# Designing a minibinder for a bacterial Knr4/Smi1-like domain-containing protein

Target sequence: MDANLISRIESFLNKSEFKGFKGIPATDEEILNAEQVLNVKFNKEYVQFIKLFGGACVGLSIHAFNNGSFIGKSTVVELTQWFQKDGEDTIPQELKGAYVISNDGSGNPVLMNEDGNIFIFWHDSWEVELLHNSLQEMLLKYFPQSGGYYV

Starting binder: MEFSEDELKIINQQFEFFFQEVAENRDNLEKPLDELTKRLYEQKKFLSKEKIDYLIELAKSYVEALKELDAEQ

Folding the sequences together gives this model.
């Protein structure tokens, strides 16, 4: 992930107003155990993010193992297990090996795969939509940079 | 401020909408603030006035923090 983006996220999460937005950094043990339990491979940008910030809110809630208090206790493992059990034999092929990192305001899961593609699963219609090609692309949309702000 | 798990479910739903609206309305951030304020007051059965006021101020601080980060470019 771009170092300037990481620095901006760190600056935001270190503000005292947002103490509840930052989690506890993930360990390699937590990551390896989760990959085994879920039978997935976490994307490198997701791993980098959670090893720096844990489960953190940066214009969206990104769940890991130890989330900021504002996000709540639901881990990426729990969210993914609920998704896998709810539709294991009927989920679209492109979501095999994906894990749930967030949800939208309507309860639709937001998932990532090993390659870093990010999908939303529209649970009412059972449709998959590709939202972003990487975690960095998603973060830049929700956590603005210069050039995204006029004049 | 501390929130119960039930309160966090409500809060997270409302803030997920807010974050999406902020991303879509970068040139008019008063809109997502006004919409969140309305939705939070609709939650008076589940959230105290003190908690609602705190959340509105948190949302304002979020918008200001984004403006500050953009100004540093």
């Amino acid at each position: 992930m771009d170092a300037n983006l990481i620095s901006r996220i760190e600056s935001f999460l270190n503000k005292s107003e947002f103490k509840g937005f930052k989690g506890i950094p993930a360990t390699d043990e937590e990551i390896l155990n989760a990959e085994q339990v879920l039978n997935v491979k976490f994307n490198k940008e997701y791993v980098q993010f959670i090893k720096l910030f844990g489960g953190a809110c940066v214009g969206l809630s990104i769940h890991a193992f130890n989330n900021g208090s504002f996000i709540g206790k639901s881990t990426v493992v729990e969210l993914t297990q609920w998704f896998q059990k709810d539709g294991e034999d009927t989920i679209p092929q492109e979501l095999k090996g994906a894990y749930v990192i967030s949800n939208d305001g309507s309860g639709n899961p937001v998932l990532m795969n090993e390659d870093g593609n990010i999908f939303i699963f529209w649970h009412d219609s059972w449709e998959v939509e590709l939202l972003h090609n990487s975690l960095q692309e998603m973060l830049l949309k929700y956590f603005p940079q210069s050039g995204g702000y006029y004049v | 401020m501390e929130f119960s798990e039930d309160e966090l479910k409500i809060i997270n739903q409302q803030f997920e909408f807010f974050f999406q609206e902020v991303a879509e309305n970068r040139d008019n951030l008063e809109k997502p603030l006004d919409e969140l304020t309305k939705r939070l007051y609709e939650q008076k059965k589940f959230l105290s006035k003190e908690k609602i006021d705190y959340l509105i101020e948190l949302a304002k601080s979020y918008v200001e923090a984004l403006k500050e980060l953009d100004a540093e470019q």

All structures and shifts in binding described here are computer predictions, not measurements.

## E5W + I11L

Predicted affinity falls relative to the starting design. In the binder's first helix, Glu5 grazes target Lys73, whereas Trp5 finds no lasting partner. Leu11 packs on target Phe70 just as Ile11 does, so the contacts say little about the loss.

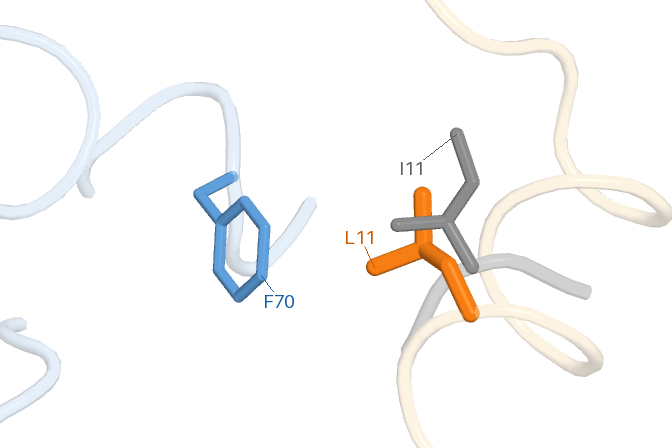
I11L beside target Phe70, with the old side chain gray, the new one orange and target residues blue. Throughout, dashed lines are the polar contacts of just the one model drawn; some don't hold up in repeat predictions, and the text doesn't count them.

## L8F + F15W + A23R

This design is expected to be a much weaker binder than the start. Phe8 gives up most of Leu8's packing on target Phe70, while Trp15 stays on that ring and Arg23 stays on target Tyr142. The binder shifts, perhaps to accommodate three larger side chains along one helix.

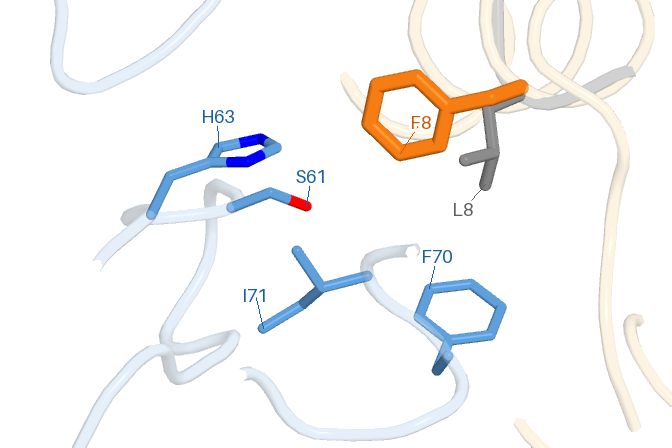
L8F near target Phe70 and Ile71, with the old binder overlaid on the new pose.

## L8Y + Q13A

Predicted affinity drops sharply. Tyr8 keeps contact with target Phe70 and adds Ser69. Ala13, however, cannot make Gln13's side-chain hydrogen bond to the backbone of target Gly105 and hardly reaches it, which may outweigh the added packing.

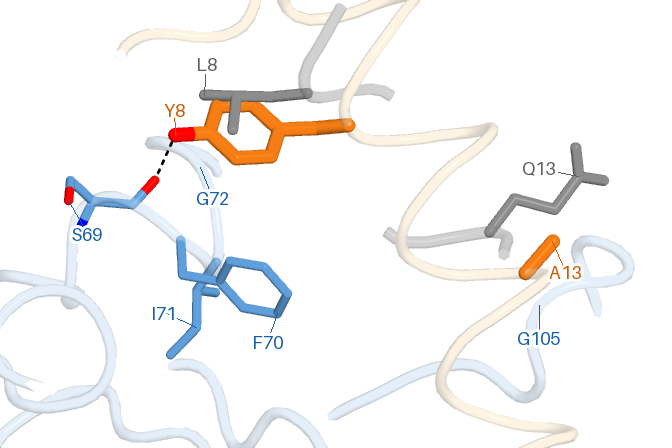
L8Y and Q13A with target Ser69, Phe70 and Gly105.

## E68A + L69I

These third-helix changes bring a large fall in predicted affinity. Ala68 loses the salt bridge to target Lys15. Leu69 packs on target Phe12 and Phe143 and makes a backbone hydrogen bond to Arg8; the differently branched Ile69 keeps only Phe143 and picks up Pro144. The pose moves as well.

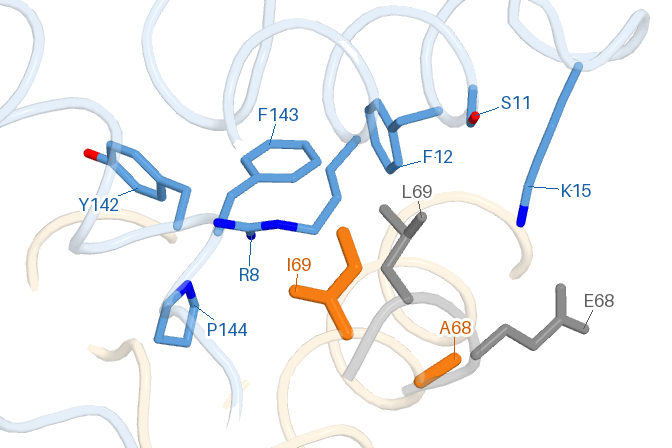
E68A and L69I with target Arg8, Phe12, Lys15, Phe143 and Pro144.

## Q13R + E16S + Q20K

Predicted affinity rises greatly, and this design replaces the start as the running best. Arg13 preserves the hydrogen bond to target Gly105. Ser16 gives up Glu16's hydrogen bond to target Ser61 and its packing on Asp104, and Lys20 only brushes target Tyr142. Elsewhere, binder Glu5 packs on target Lys73, and binder Asn12 gains a hydrogen bond to the backbone of target Phe70.

Removing an acid and adding two bases may suit the neighborhood of the negatively charged target Asp104, although no single change can be credited.

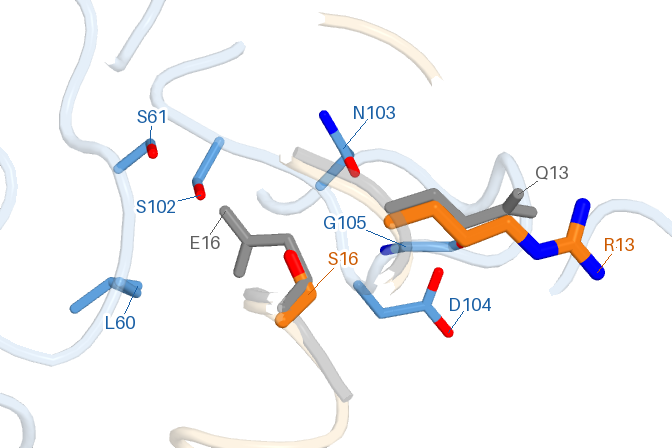
Q13R and E16S with target Ser61, Asp104 and Gly105.

## F17Y + K20Y

Compared with the new running best, a much weaker binder is expected. Tyr17 adds a hydrogen bond to target Ser106, which Phe17 merely skims, and Tyr20 packs on target Asp104. But a positive charge is gone, and binder Asn12 and Phe15 lose contacts with target Phe70. The local gains seem to come at a cost further along the helix.

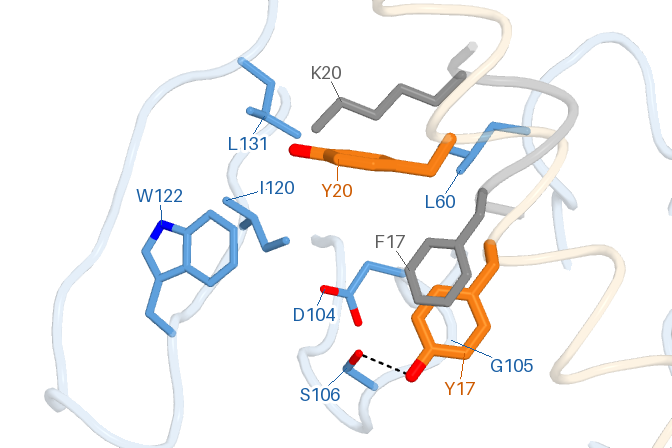
F17Y and K20Y near target Asp104, Gly105 and Ser106.

## S16A + F19E + L58V

Predicted affinity falls steeply and the pose shifts. Phe19 covers target Phe21, Cys57 and Gly59; Glu19 keeps only Cys57 and hydrogen-bonds to target Ser61. In the third helix, the shorter Val58 retains target Phe21 but loses Phe18 and Phe70. Ala16, like Ser16, makes little contact. The new polar bonds probably cannot repay the lost hydrophobic packing.

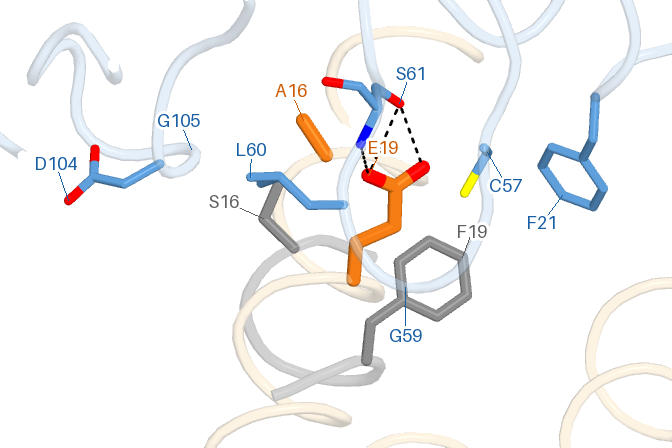
S16A and F19E with target Phe21, Cys57, Gly59, Ser61 and Gly105.

## L8I + S61T + D70E

Although each change is conservative, predicted affinity is far lower. Ile8 still packs on target Phe70, and Thr61 adds target Phe18 to its contact with Glu17. The clearest loss is binder Asp70's salt bridge to target Arg8. Glu70 has the same charge but does not form it, suggesting that length matters here.

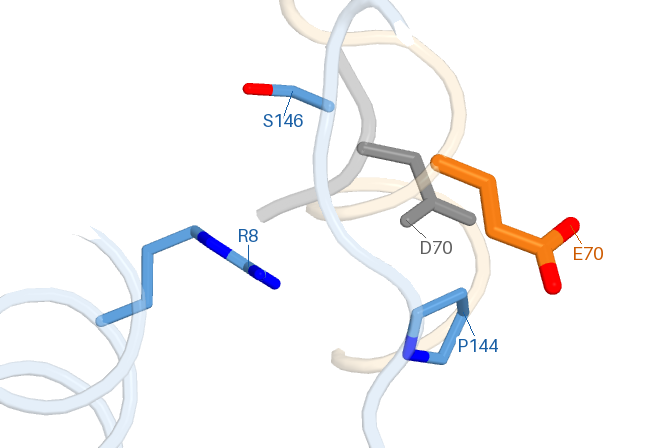
D70E with target Arg8, Pro144 and Ser146.

## N12D + L58Y + L66A

This design is expected to bind far more weakly, and its pose is too uncertain to assign contacts. In the running best, Asn12 bonds to the backbone of target Phe70 and Ile71, Leu58 sits among three target phenylalanines, and Leu66 packs on target Phe143. Aspartate lacks the amide donor, tyrosine may crowd its site and alanine has little reach, so any could contribute.

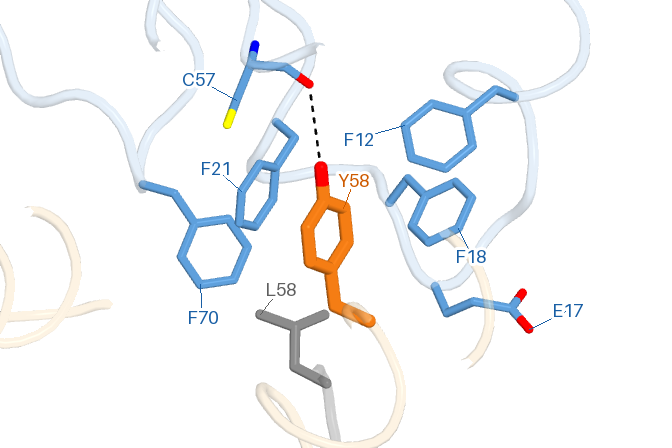
L58Y among target Phe18, Phe21 and Phe70.

## Y62N + E68K

A large drop in predicted affinity follows. Tyr62 packs on target Phe12 and Phe18, which the small, polar Asn62 scarcely reaches. Lys68 reverses the charge that pairs with target Lys15, and the salt bridge disappears.

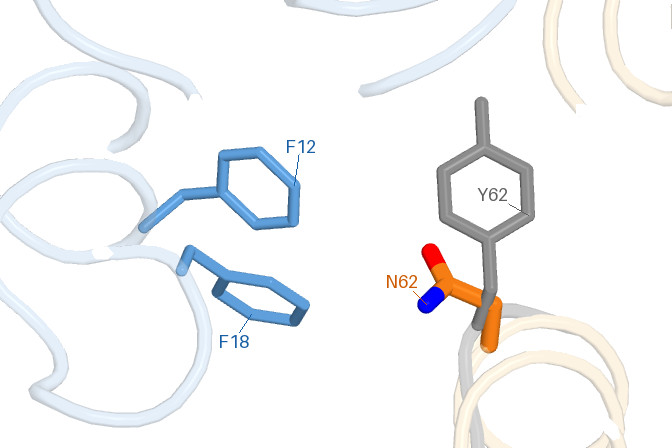
Y62N beside target Phe12 and Phe18, with the old binder overlaid on the new pose.

## E5R + A23V + S61L

The expected result is a much weaker binder. Arg5 loses Glu5's contact with target Lys73, plausibly through repulsion. Val23 adds target Lys141 to its packing on Tyr142, and Leu61 stays against target Glu17, but binder Leu66 comes off target Phe143.

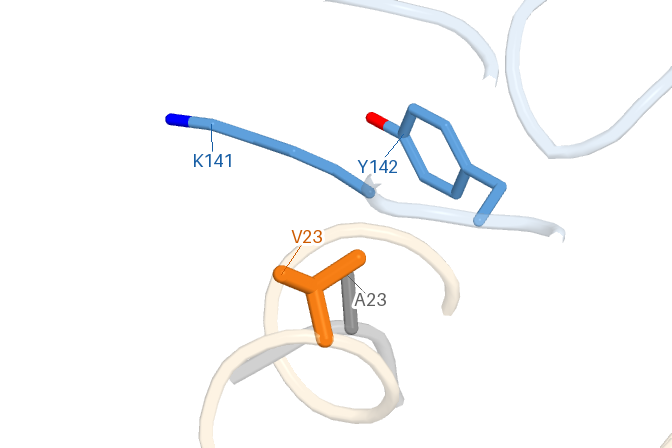
A23V with target Lys141 and Tyr142.

## N12Q + S16Q + S61D

Predicted affinity declines greatly. Gln12 keeps both hydrogen bonds to the target backbone, and Gln16 makes only glancing contacts. Asp61 places a negative charge close to target Glu17, a likely penalty that the neutral Ser61 avoids.

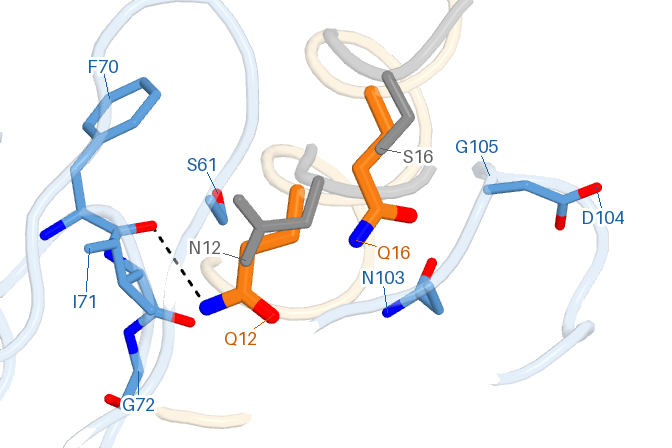
N12Q and S16Q near target Phe70, Ile71, Asn103 and Gly105.

## I10V + D27N

This design is expected to be a stronger binder and becomes the running best. Neither isoleucine nor valine at position 10 has a steady target contact, and Asn27, in the loop after the first helix, only just reaches target Val151.

The gains appear elsewhere: binder Glu5 packs on target Gly72, binder Val22 on target Tyr150, and binder Arg26 hydrogen-bonds to the backbone of target Lys141. Removing the loop's aspartate may help the target's C-terminal tail settle nearby, but the changed residues' own contacts do not explain the gain.

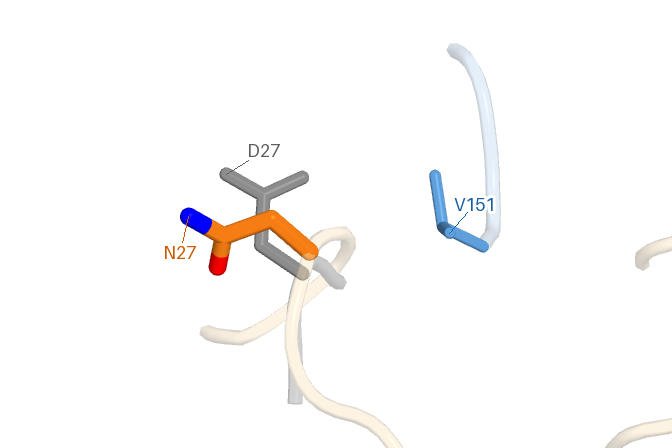
D27N beside target Val151.

## I11R + F15L + N27K

Against the updated running best, predicted affinity falls a long way. Ile11 and Phe15 both pack on target Phe70, whereas neither the charged Arg11 nor the smaller Leu15 holds any contact. Lys27 loses the light touch on target Val151. The binder shifts, probably because the Phe70 ring has lost two hydrophobic partners.

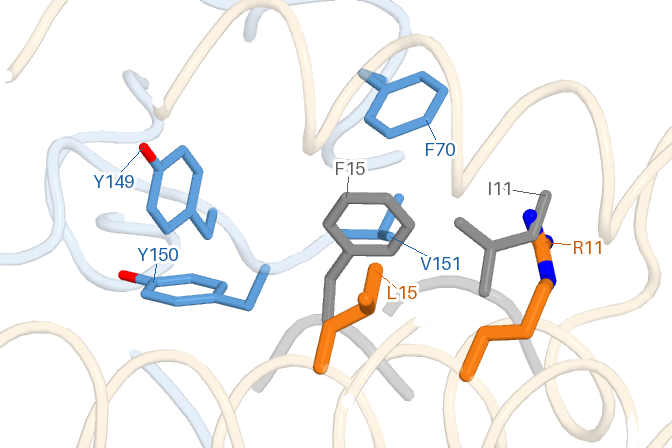
I11R and F15L with target Phe70, Tyr150 and Val151.

## E5A + F19E + E68K

Much weaker binding is predicted, with no reliable pose to inspect. The changes remove Glu5, which holds target Gly72 and Lys73, along with Phe19's ring and the acid facing target Lys15. F19E and E68K have each appeared in an earlier design with far lower predicted affinity, though never alone.

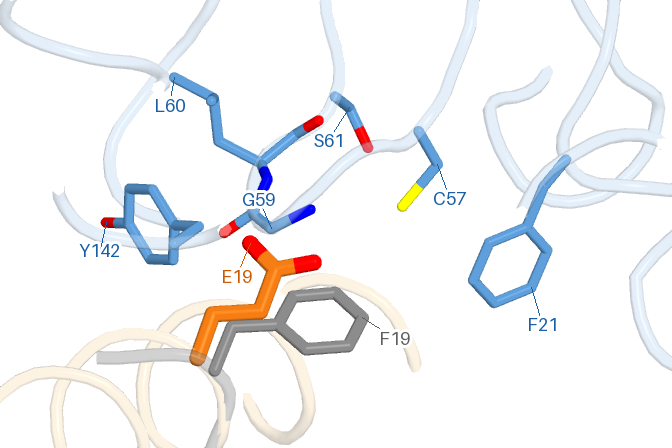
F19E near target Phe21, Cys57 and Gly59, with the variant overlaid on the earlier design's pose.

## L8Q + F15M + F19T

Predicted affinity is far below that of the running best. Gln8 and Met15 both leave target Phe70. Thr19 hydrogen-bonds to the backbone of target Gly59 but loses Phe19's packing on target Phe21 and Cys57. Again, a new polar bond seems a poor trade for hydrophobic cover.

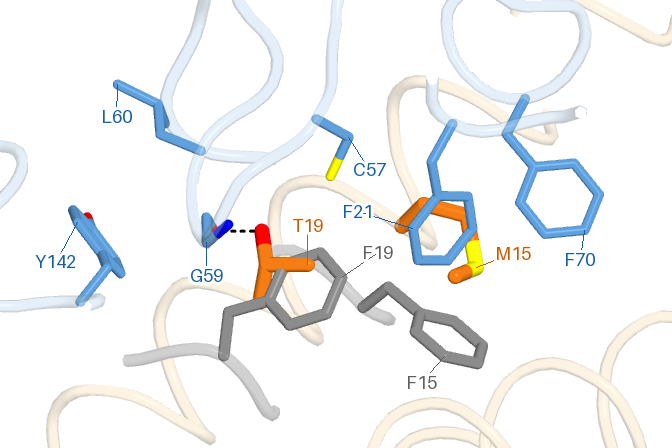
F15M and F19T with target Phe21, Cys57, Gly59 and Phe70.

## The final design and what the target favors

The best design carries I10V + Q13R + E16S + Q20K + D27N. It is expected to be a much stronger binder than the start, and its interface is modelled with confidence.

Final binder: MEFSEDELKVINRQFSFFFKEVAENRNNLEKPLDELTKRLYEQKKFLSKEKIDYLIELAKSYVEALKELDAEQ

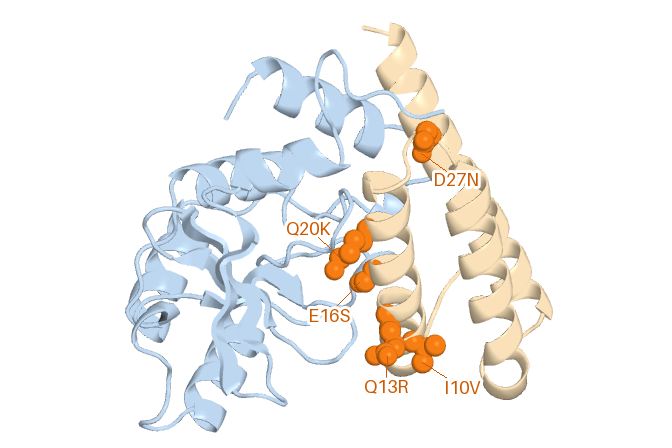
The final complex, with the target pale blue, the binder pale orange and side chains that differ from the start as orange spheres.

Because changes were always made in groups, preferences at single positions are inferences. The predictions favor keeping well-fitted hydrophobic side chains on the target's aromatic surface. Binder Leu8, Ile11, Phe15 and Leu58 surround target Phe70, and binder Phe19 covers target Phe21, Cys57 and Gly59. Binder Tyr62, Ala65, Leu66 and Leu69 together meet target Phe12, Phe18 and Phe143.

Around this core, the predictions favor an amide at binder position 12 for the target backbone, and binder acids Glu5, Glu68 and Asp70 facing target Lys73, Lys15 and Arg8, respectively. Near target Asp104 and Gly105, they favor the binder combination of Arg13, Ser16 and Lys20. Binder Arg26 grips the target's tail, with a neutral Asn27 alongside.

They disfavor reversing the charges of those acids, placing an acid beside target Glu17, and resizing the core side chains or exchanging them for polar ones, even when a new hydrogen bond results.